Editing an antibody Fv against a carrier domain-containing protein

The target is a carrier domain-containing protein from Streptomycetaceae, possibly a single domain of it: MEEVLAQTAKELGIGVGEIAEDSVLKQLPGADSVRLLRVVAQIERVYDVEFEDEAIFDVGTPRQLTDLVLAQARAEA

The starting Fv, with its heavy chain (HC) and light chain (LC) each numbered sequentially, is: VH: QVQLVQSGAEVKKPGASVKVSCKASGYSLAYTFLHWVRQAPGQGLEWMGYILEAADDIKYNEKFKGKATMTSDTSASTAYMELSSLRSDDTAVYYCARDKSSYFGGIEYWGQGTTVTVSS VL: DIVMTQSPSTLSASVGDRVTITCKASQSNEDYLAWYQQKPGKAPKLLISDADKLASGVPSRFSGSGSGTEFTLTISSLQPDDFATYFCQQAWDVPSTFGQGTKLEIK

Every structure and outcome here is a computer prediction, with no laboratory measurement behind it.

Q: LC Tyr32, in CDR-L1, hydrogen-bonds to target Glu11 and Gln42 and lies against Arg38, while HC Phe104, in CDR-H3, has no steady contact. Do LC Tyr32Arg and HC Phe104Tyr together give better predicted affinity than the starting design has?

A: No, poorer predicted affinity. The new arginine forms a salt bridge with target Glu11 but sits beside Arg38, which the new tyrosine only grazes. Repulsion between the arginines may contribute, though neither edit is tested alone.

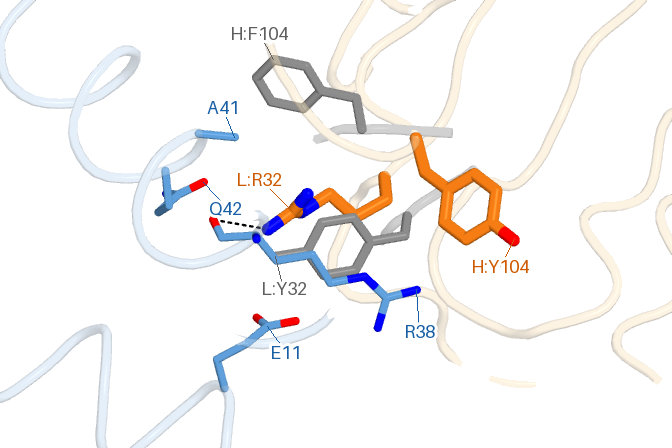
LC Tyr32Arg and HC Phe104Tyr, with old side chains gray, new ones orange, and target Glu11, Arg38, Ala41 and Gln42 blue. Here and below, any dashes link polar atoms that lie close in one sampled model; a bond that most other predictions lack is treated as absent in the text.

Q: HC Asp57, in CDR-H2, hydrogen-bonds to target Ser33. So if I introduce Asp57Gln, does predicted binding go down?

A: Yes, it drops sharply, and the binder can no longer be placed reliably on the target. A short, charged carboxylate may suit the serine better than a longer, neutral amide.

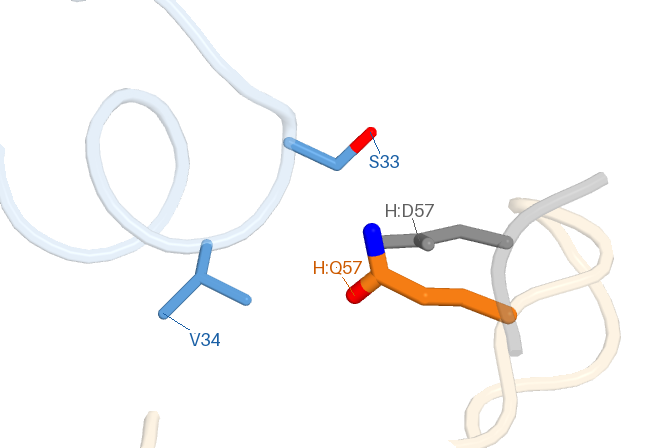
HC Asp57Gln with target Ser33 and Val34.

Q: HC Ala30, in CDR-H1, makes no lasting contact with the target. Does Ala30Lys help or hurt?

A: It helps predicted binding, and this mutant becomes the running best. The lysine finds no steady partner either, so contacts do not explain the gain. Longer-range attraction to this acidic target is one possibility.

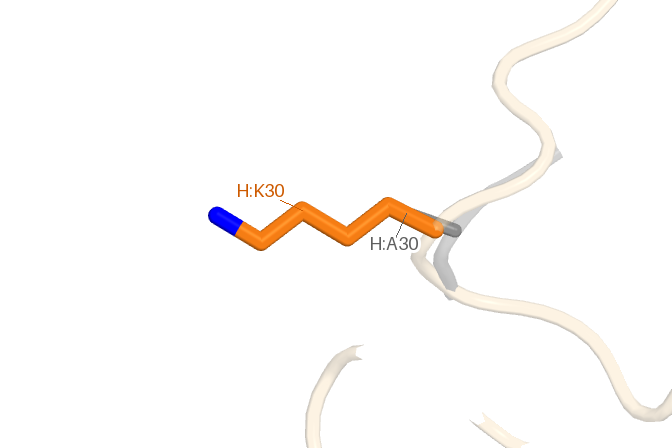
HC Ala30Lys, with no target residue near enough to draw.

Q: LC Tyr32 reaches target Glu11, Gln42 and Arg38. Does Tyr32Met give better predicted affinity than the running best has?

A: No, about equal, so tyrosine stays. Methionine gives up the hydrogen bonds and only brushes target Arg38. Those bonds may add little, perhaps because water can satisfy the same groups.

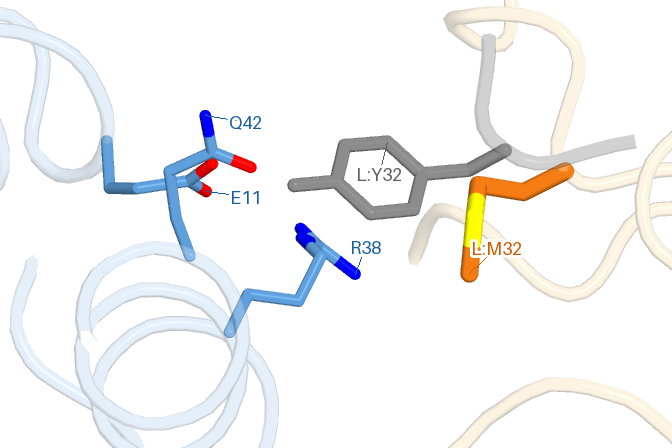
LC Tyr32Met with target Glu11, Arg38 and Gln42.

Q: HC Tyr50, in CDR-H2, rests against target Val34. If I introduce Tyr50Gly, does modelled binding go down?

A: Yes, it drops. Glycine loses that contact and the binder shifts. HC Lys59 now meets target Val34, HC Asp57 presses against Ser33, and HC Tyr31 hydrogen-bonds to Glu54, but HC Phe33 leaves target Leu37 and HC Tyr103 leaves Ala41. The ring probably helps seat its neighbours on this hydrophobic surface.

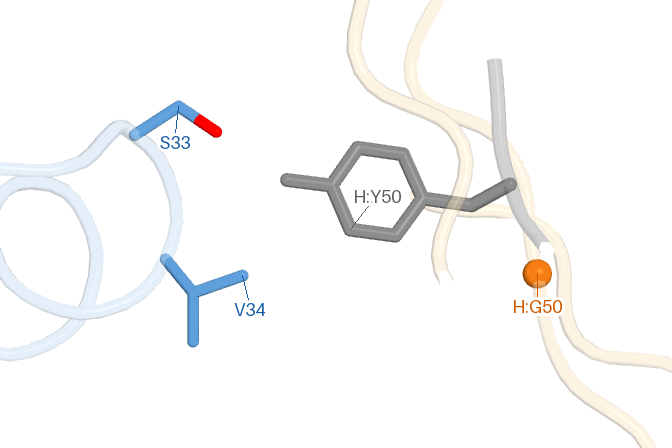
HC Tyr50Gly with target Ser33 and Val34.

Q: HC Thr32, in CDR-H1, has no steady partner on the target. Does Thr32His help or hurt?

A: It helps predicted binding and joins HC Lys30 in the running best. Histidine hydrogen-bonds to target Asp53, plausibly spanning a gap that threonine cannot. Elsewhere, HC Tyr103 gains contact with target Arg38, and the LC Trp92 backbone bonds to target Arg35.

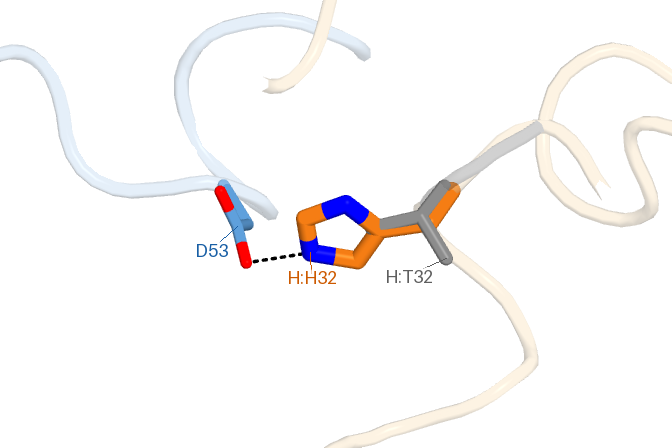
HC Thr32His with target Asp53.

Q: LC Asp50, in CDR-L2, now only grazes target Arg45, while LC Trp92, in CDR-L3, hydrogen-bonds through its backbone to target Arg35 and Arg38. Do Asp50Trp and Trp92Lys together improve predicted affinity?

A: No, it is far poorer. The new tryptophan lies against target Arg45, and the lysine keeps only the bond to Arg38. LC Asp31 gains a salt bridge to target Arg45, but HC Phe33 loses target Ser33 and Val34. Removing an acid and adding a base near these arginines is probably unfavorable, though the edits cannot be separated.

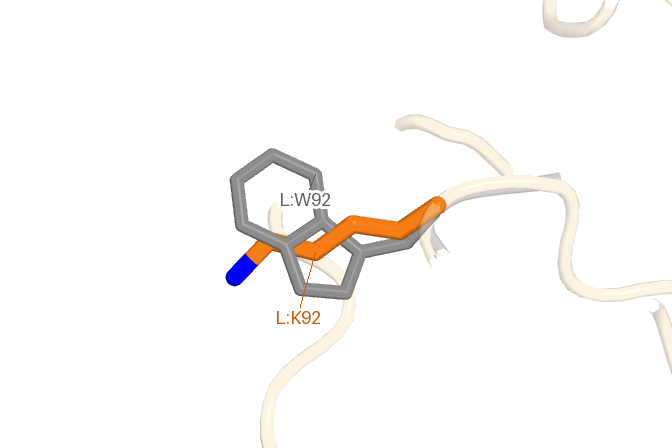
LC Trp92Lys, with the old binder laid onto the new pose and no target residue near enough to draw.

Q: HC Tyr31, in CDR-H1, lies across target Asp53, Glu54 and Phe57, and HC Tyr50 touches target Val34. If I introduce Tyr31Arg and Tyr50Asn, does predicted binding go down?

A: Yes, it drops steeply, leaving no trustworthy pose to inspect. Arginine might seem suited to the nearby acids, but losing both aromatic rings may remove too much packing.

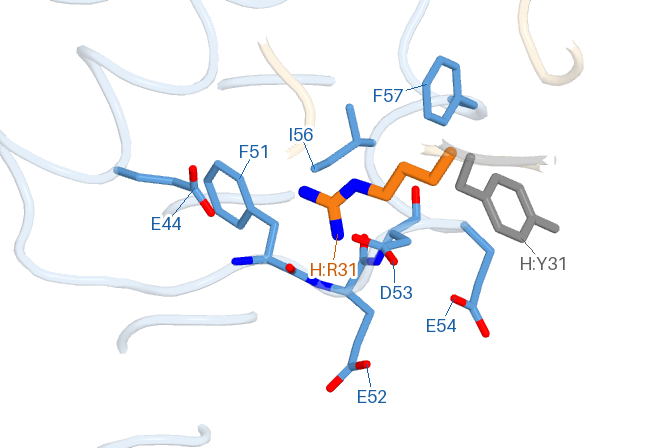
HC Tyr31Arg laid onto the earlier design's pose, with target residues including Asp53, Glu54 and Phe57.

Q: Take HC Tyr31 alone, against that same patch. Does Tyr31Met help or hurt?

A: It hurts predicted binding. Methionine still touches target Asp53, Glu54 and Phe57, while HC Tyr103 loses target Arg38. These contacts explain little, but a flat, rigid ring may fit here better than a flexible chain.

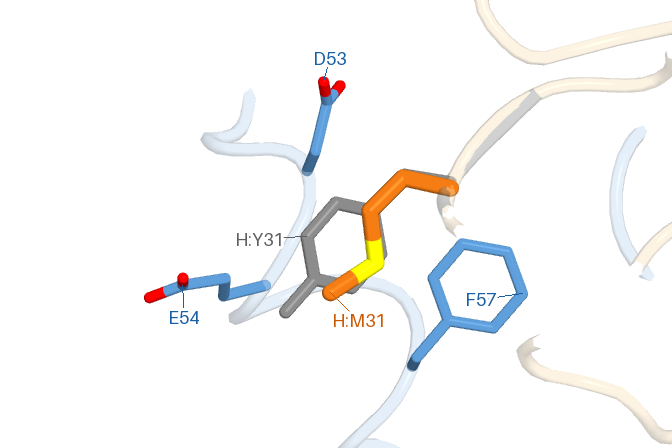
HC Tyr31Met with target Asp53, Glu54 and Phe57.

Q: LC Asp31, in CDR-L1, has no consistent target contact. Does Asp31Tyr give better predicted affinity than the running best has?

A: No, about equal, and the edit is not kept. Tyrosine adds a hydrogen bond to target Gln42, which may merely repay the cost of displacing water.

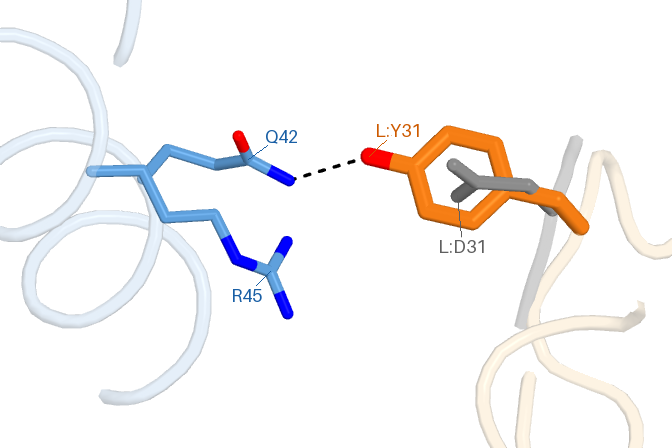
LC Asp31Tyr with target Gln42 and Arg45.

Q: HC Tyr31 covers target Asp53, Glu54 and Phe57, and HC Phe104 now sits against target Val34. If I introduce Tyr31Phe and Phe104Arg, does computed binding go down?

A: Yes, by a large margin. The new phenylalanine loses target Asp53, and the arginine leaves Val34 to skim Glu44 and Glu50. New hydrogen bonds from HC Ser102 to target Asp53 and HC Tyr103 to target Glu44 do not compensate. The missing hydroxyl, the charge replacing a hydrophobic ring, or both could be responsible.

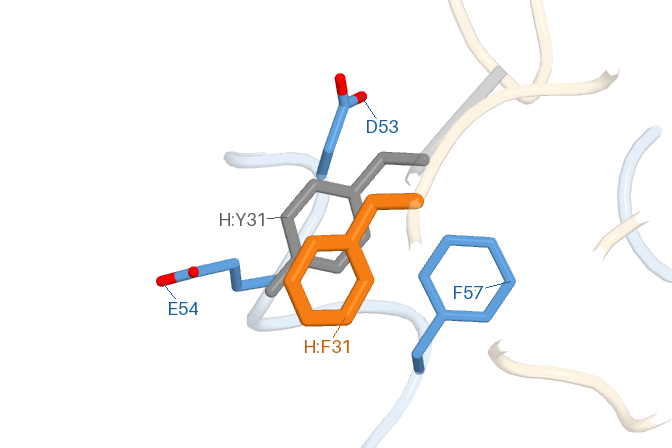
HC Tyr31Phe with target Asp53, Glu54 and Phe57.

Q: HC Ser102, in CDR-H3, lightly touches target Leu37 and Ile56. Does Ser102Gly help or hurt?

A: It hurts modelled binding. Glycine keeps only the faint contact with target Leu37, and the LC Trp92 backbone lets go of target Arg35. With so little direct contact lost, a floppier loop is a plausible cause.

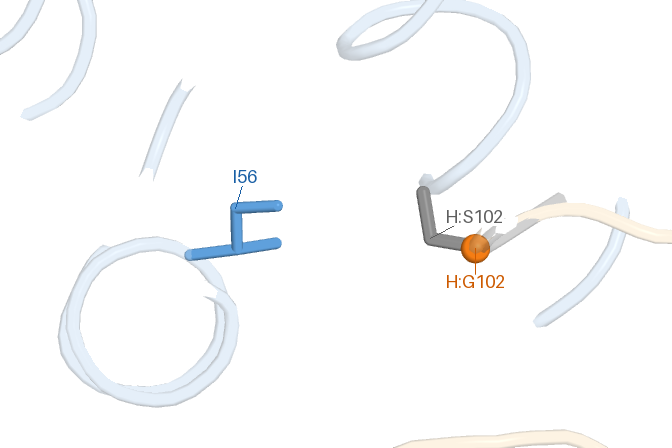
HC Ser102Gly with target Ile56.

Q: HC Asp57 hydrogen-bonds to target Ser33, and LC Asp93, in CDR-L3, forms a salt bridge with target Arg35. Do HC Asp57Arg and LC Asp93Glu together give better predicted affinity?

A: No, far poorer, and no dependable pose emerges. Since glutamine alone at HC 57 is similarly damaging, losing that aspartate is the likelier cause. The glutamate preserves its position's charge, but its own effect is unknown.

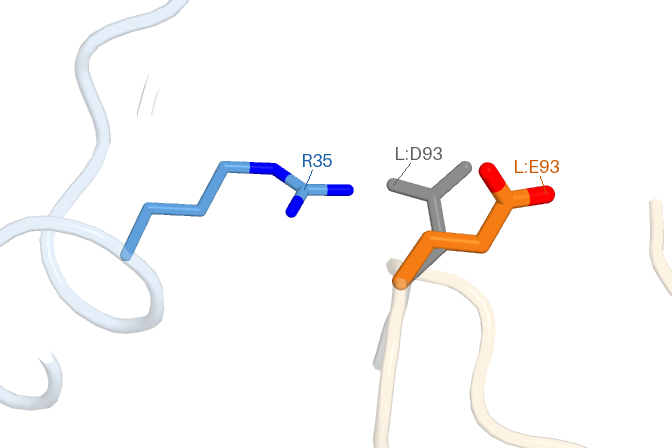
LC Asp93Glu with target Arg35.

Q: HC Ala55, in CDR-H2, just reaches target Lys26, Ser33 and Phe57, while the LC Trp92 backbone bonds to target Arg35 and Arg38. If I introduce HC Ala55Trp and LC Trp92Tyr, does predicted binding go down?

A: No, it goes up, and both edits enter the running best. HC Trp55 nestles against target Lys26, Ser33, Leu36, Leu37 and Phe57, and hydrogen-bonds to the Phe57 backbone. LC Tyr92 keeps the backbone bond to target Arg38. HC Ser102 gains target Asp53 and Phe57, while HC Tyr103 trades target Arg38 for Val40. Filling a largely hydrophobic hollow is a plausible explanation, but the gain belongs to the pair.

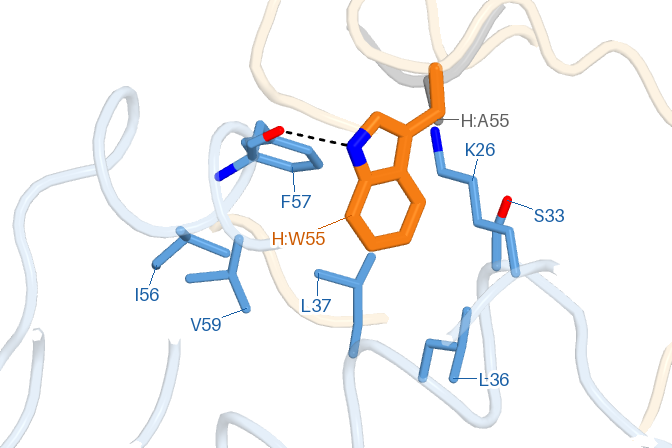
HC Ala55Trp with target residues including Lys26, Ser33, Leu36, Leu37 and Phe57.

Q: LC Tyr32 now leans on target Arg38 and hydrogen-bonds to Gln42. Does Tyr32Phe help or hurt?

A: Neither, as predicted binding holds steady, so tyrosine stays. Phenylalanine keeps the contact with target Arg38 without the hydrogen bond, and LC Asp93 comes near the like-charged target Asp32. As with methionine, the hydroxyl appears dispensable.

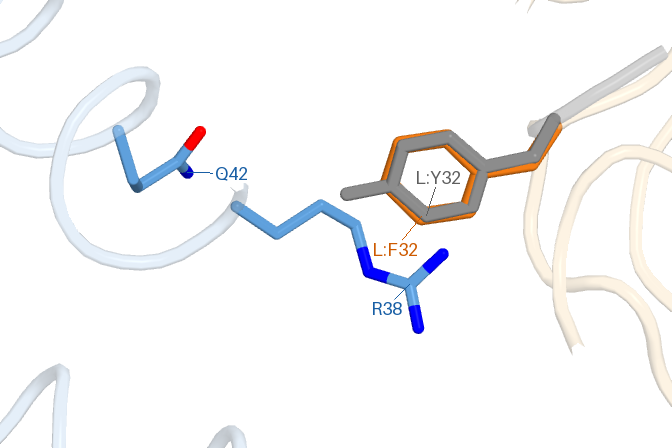
LC Tyr32Phe with target Arg38 and Gln42.

The overall best design carries HC Ala30Lys, HC Thr32His, HC Ala55Trp and LC Trp92Tyr. It has a confidently modelled interface and is predicted to bind far better than the start: VH: QVQLVQSGAEVKKPGASVKVSCKASGYSLKYHFLHWVRQAPGQGLEWMGYILEAWDDIKYNEKFKGKATMTSDTSASTAYMELSSLRSDDTAVYYCARDKSSYFGGIEYWGQGTTVTVSS VL: DIVMTQSPSTLSASVGDRVTITCKASQSNEDYLAWYQQKPGKAPKLLISDADKLASGVPSRFSGSGSGTEFTLTISSLQPDDFATYFCQQAYDVPSTFGQGTKLEIK

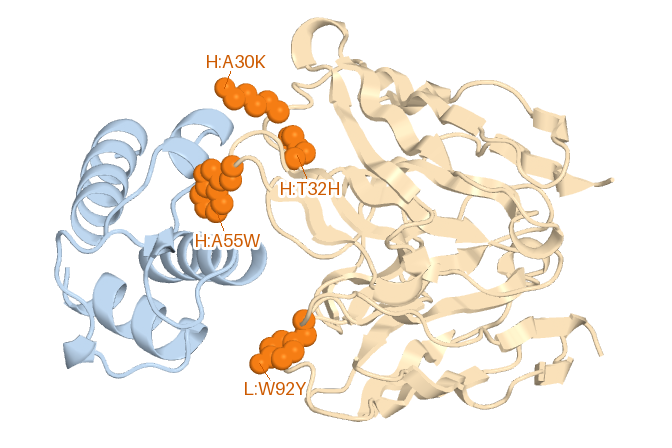
The whole final complex, with the target pale blue, the binder pale orange and side chains that differ from the start as orange spheres.

The predictions favor a binder that lays aromatic side chains over target Val34, Leu37 and Phe57. HC Tyr31, Phe33, Trp55, Tyr103 and Phe104 carry that packing, and HC Tyr50 seems to support the pose. Around them, the favored polar partners are HC Asp57 for target Ser33, and HC His32 and Ser102 for target Asp53. Lysine at HC 30 helps without steady contact.

The light chain faces target arginines, meeting Arg35 with LC Asp93 and Arg38 with the backbone of LC 92, while LC 32 accepts tyrosine, phenylalanine or methionine. The predictions argue against replacing HC Asp57 or Tyr31, against glycine at HC 50 or 102 and, on the evidence of paired edits only, against positive charge near the target's arginines. An extra hydrogen bond to target Gln42 brings no predicted gain.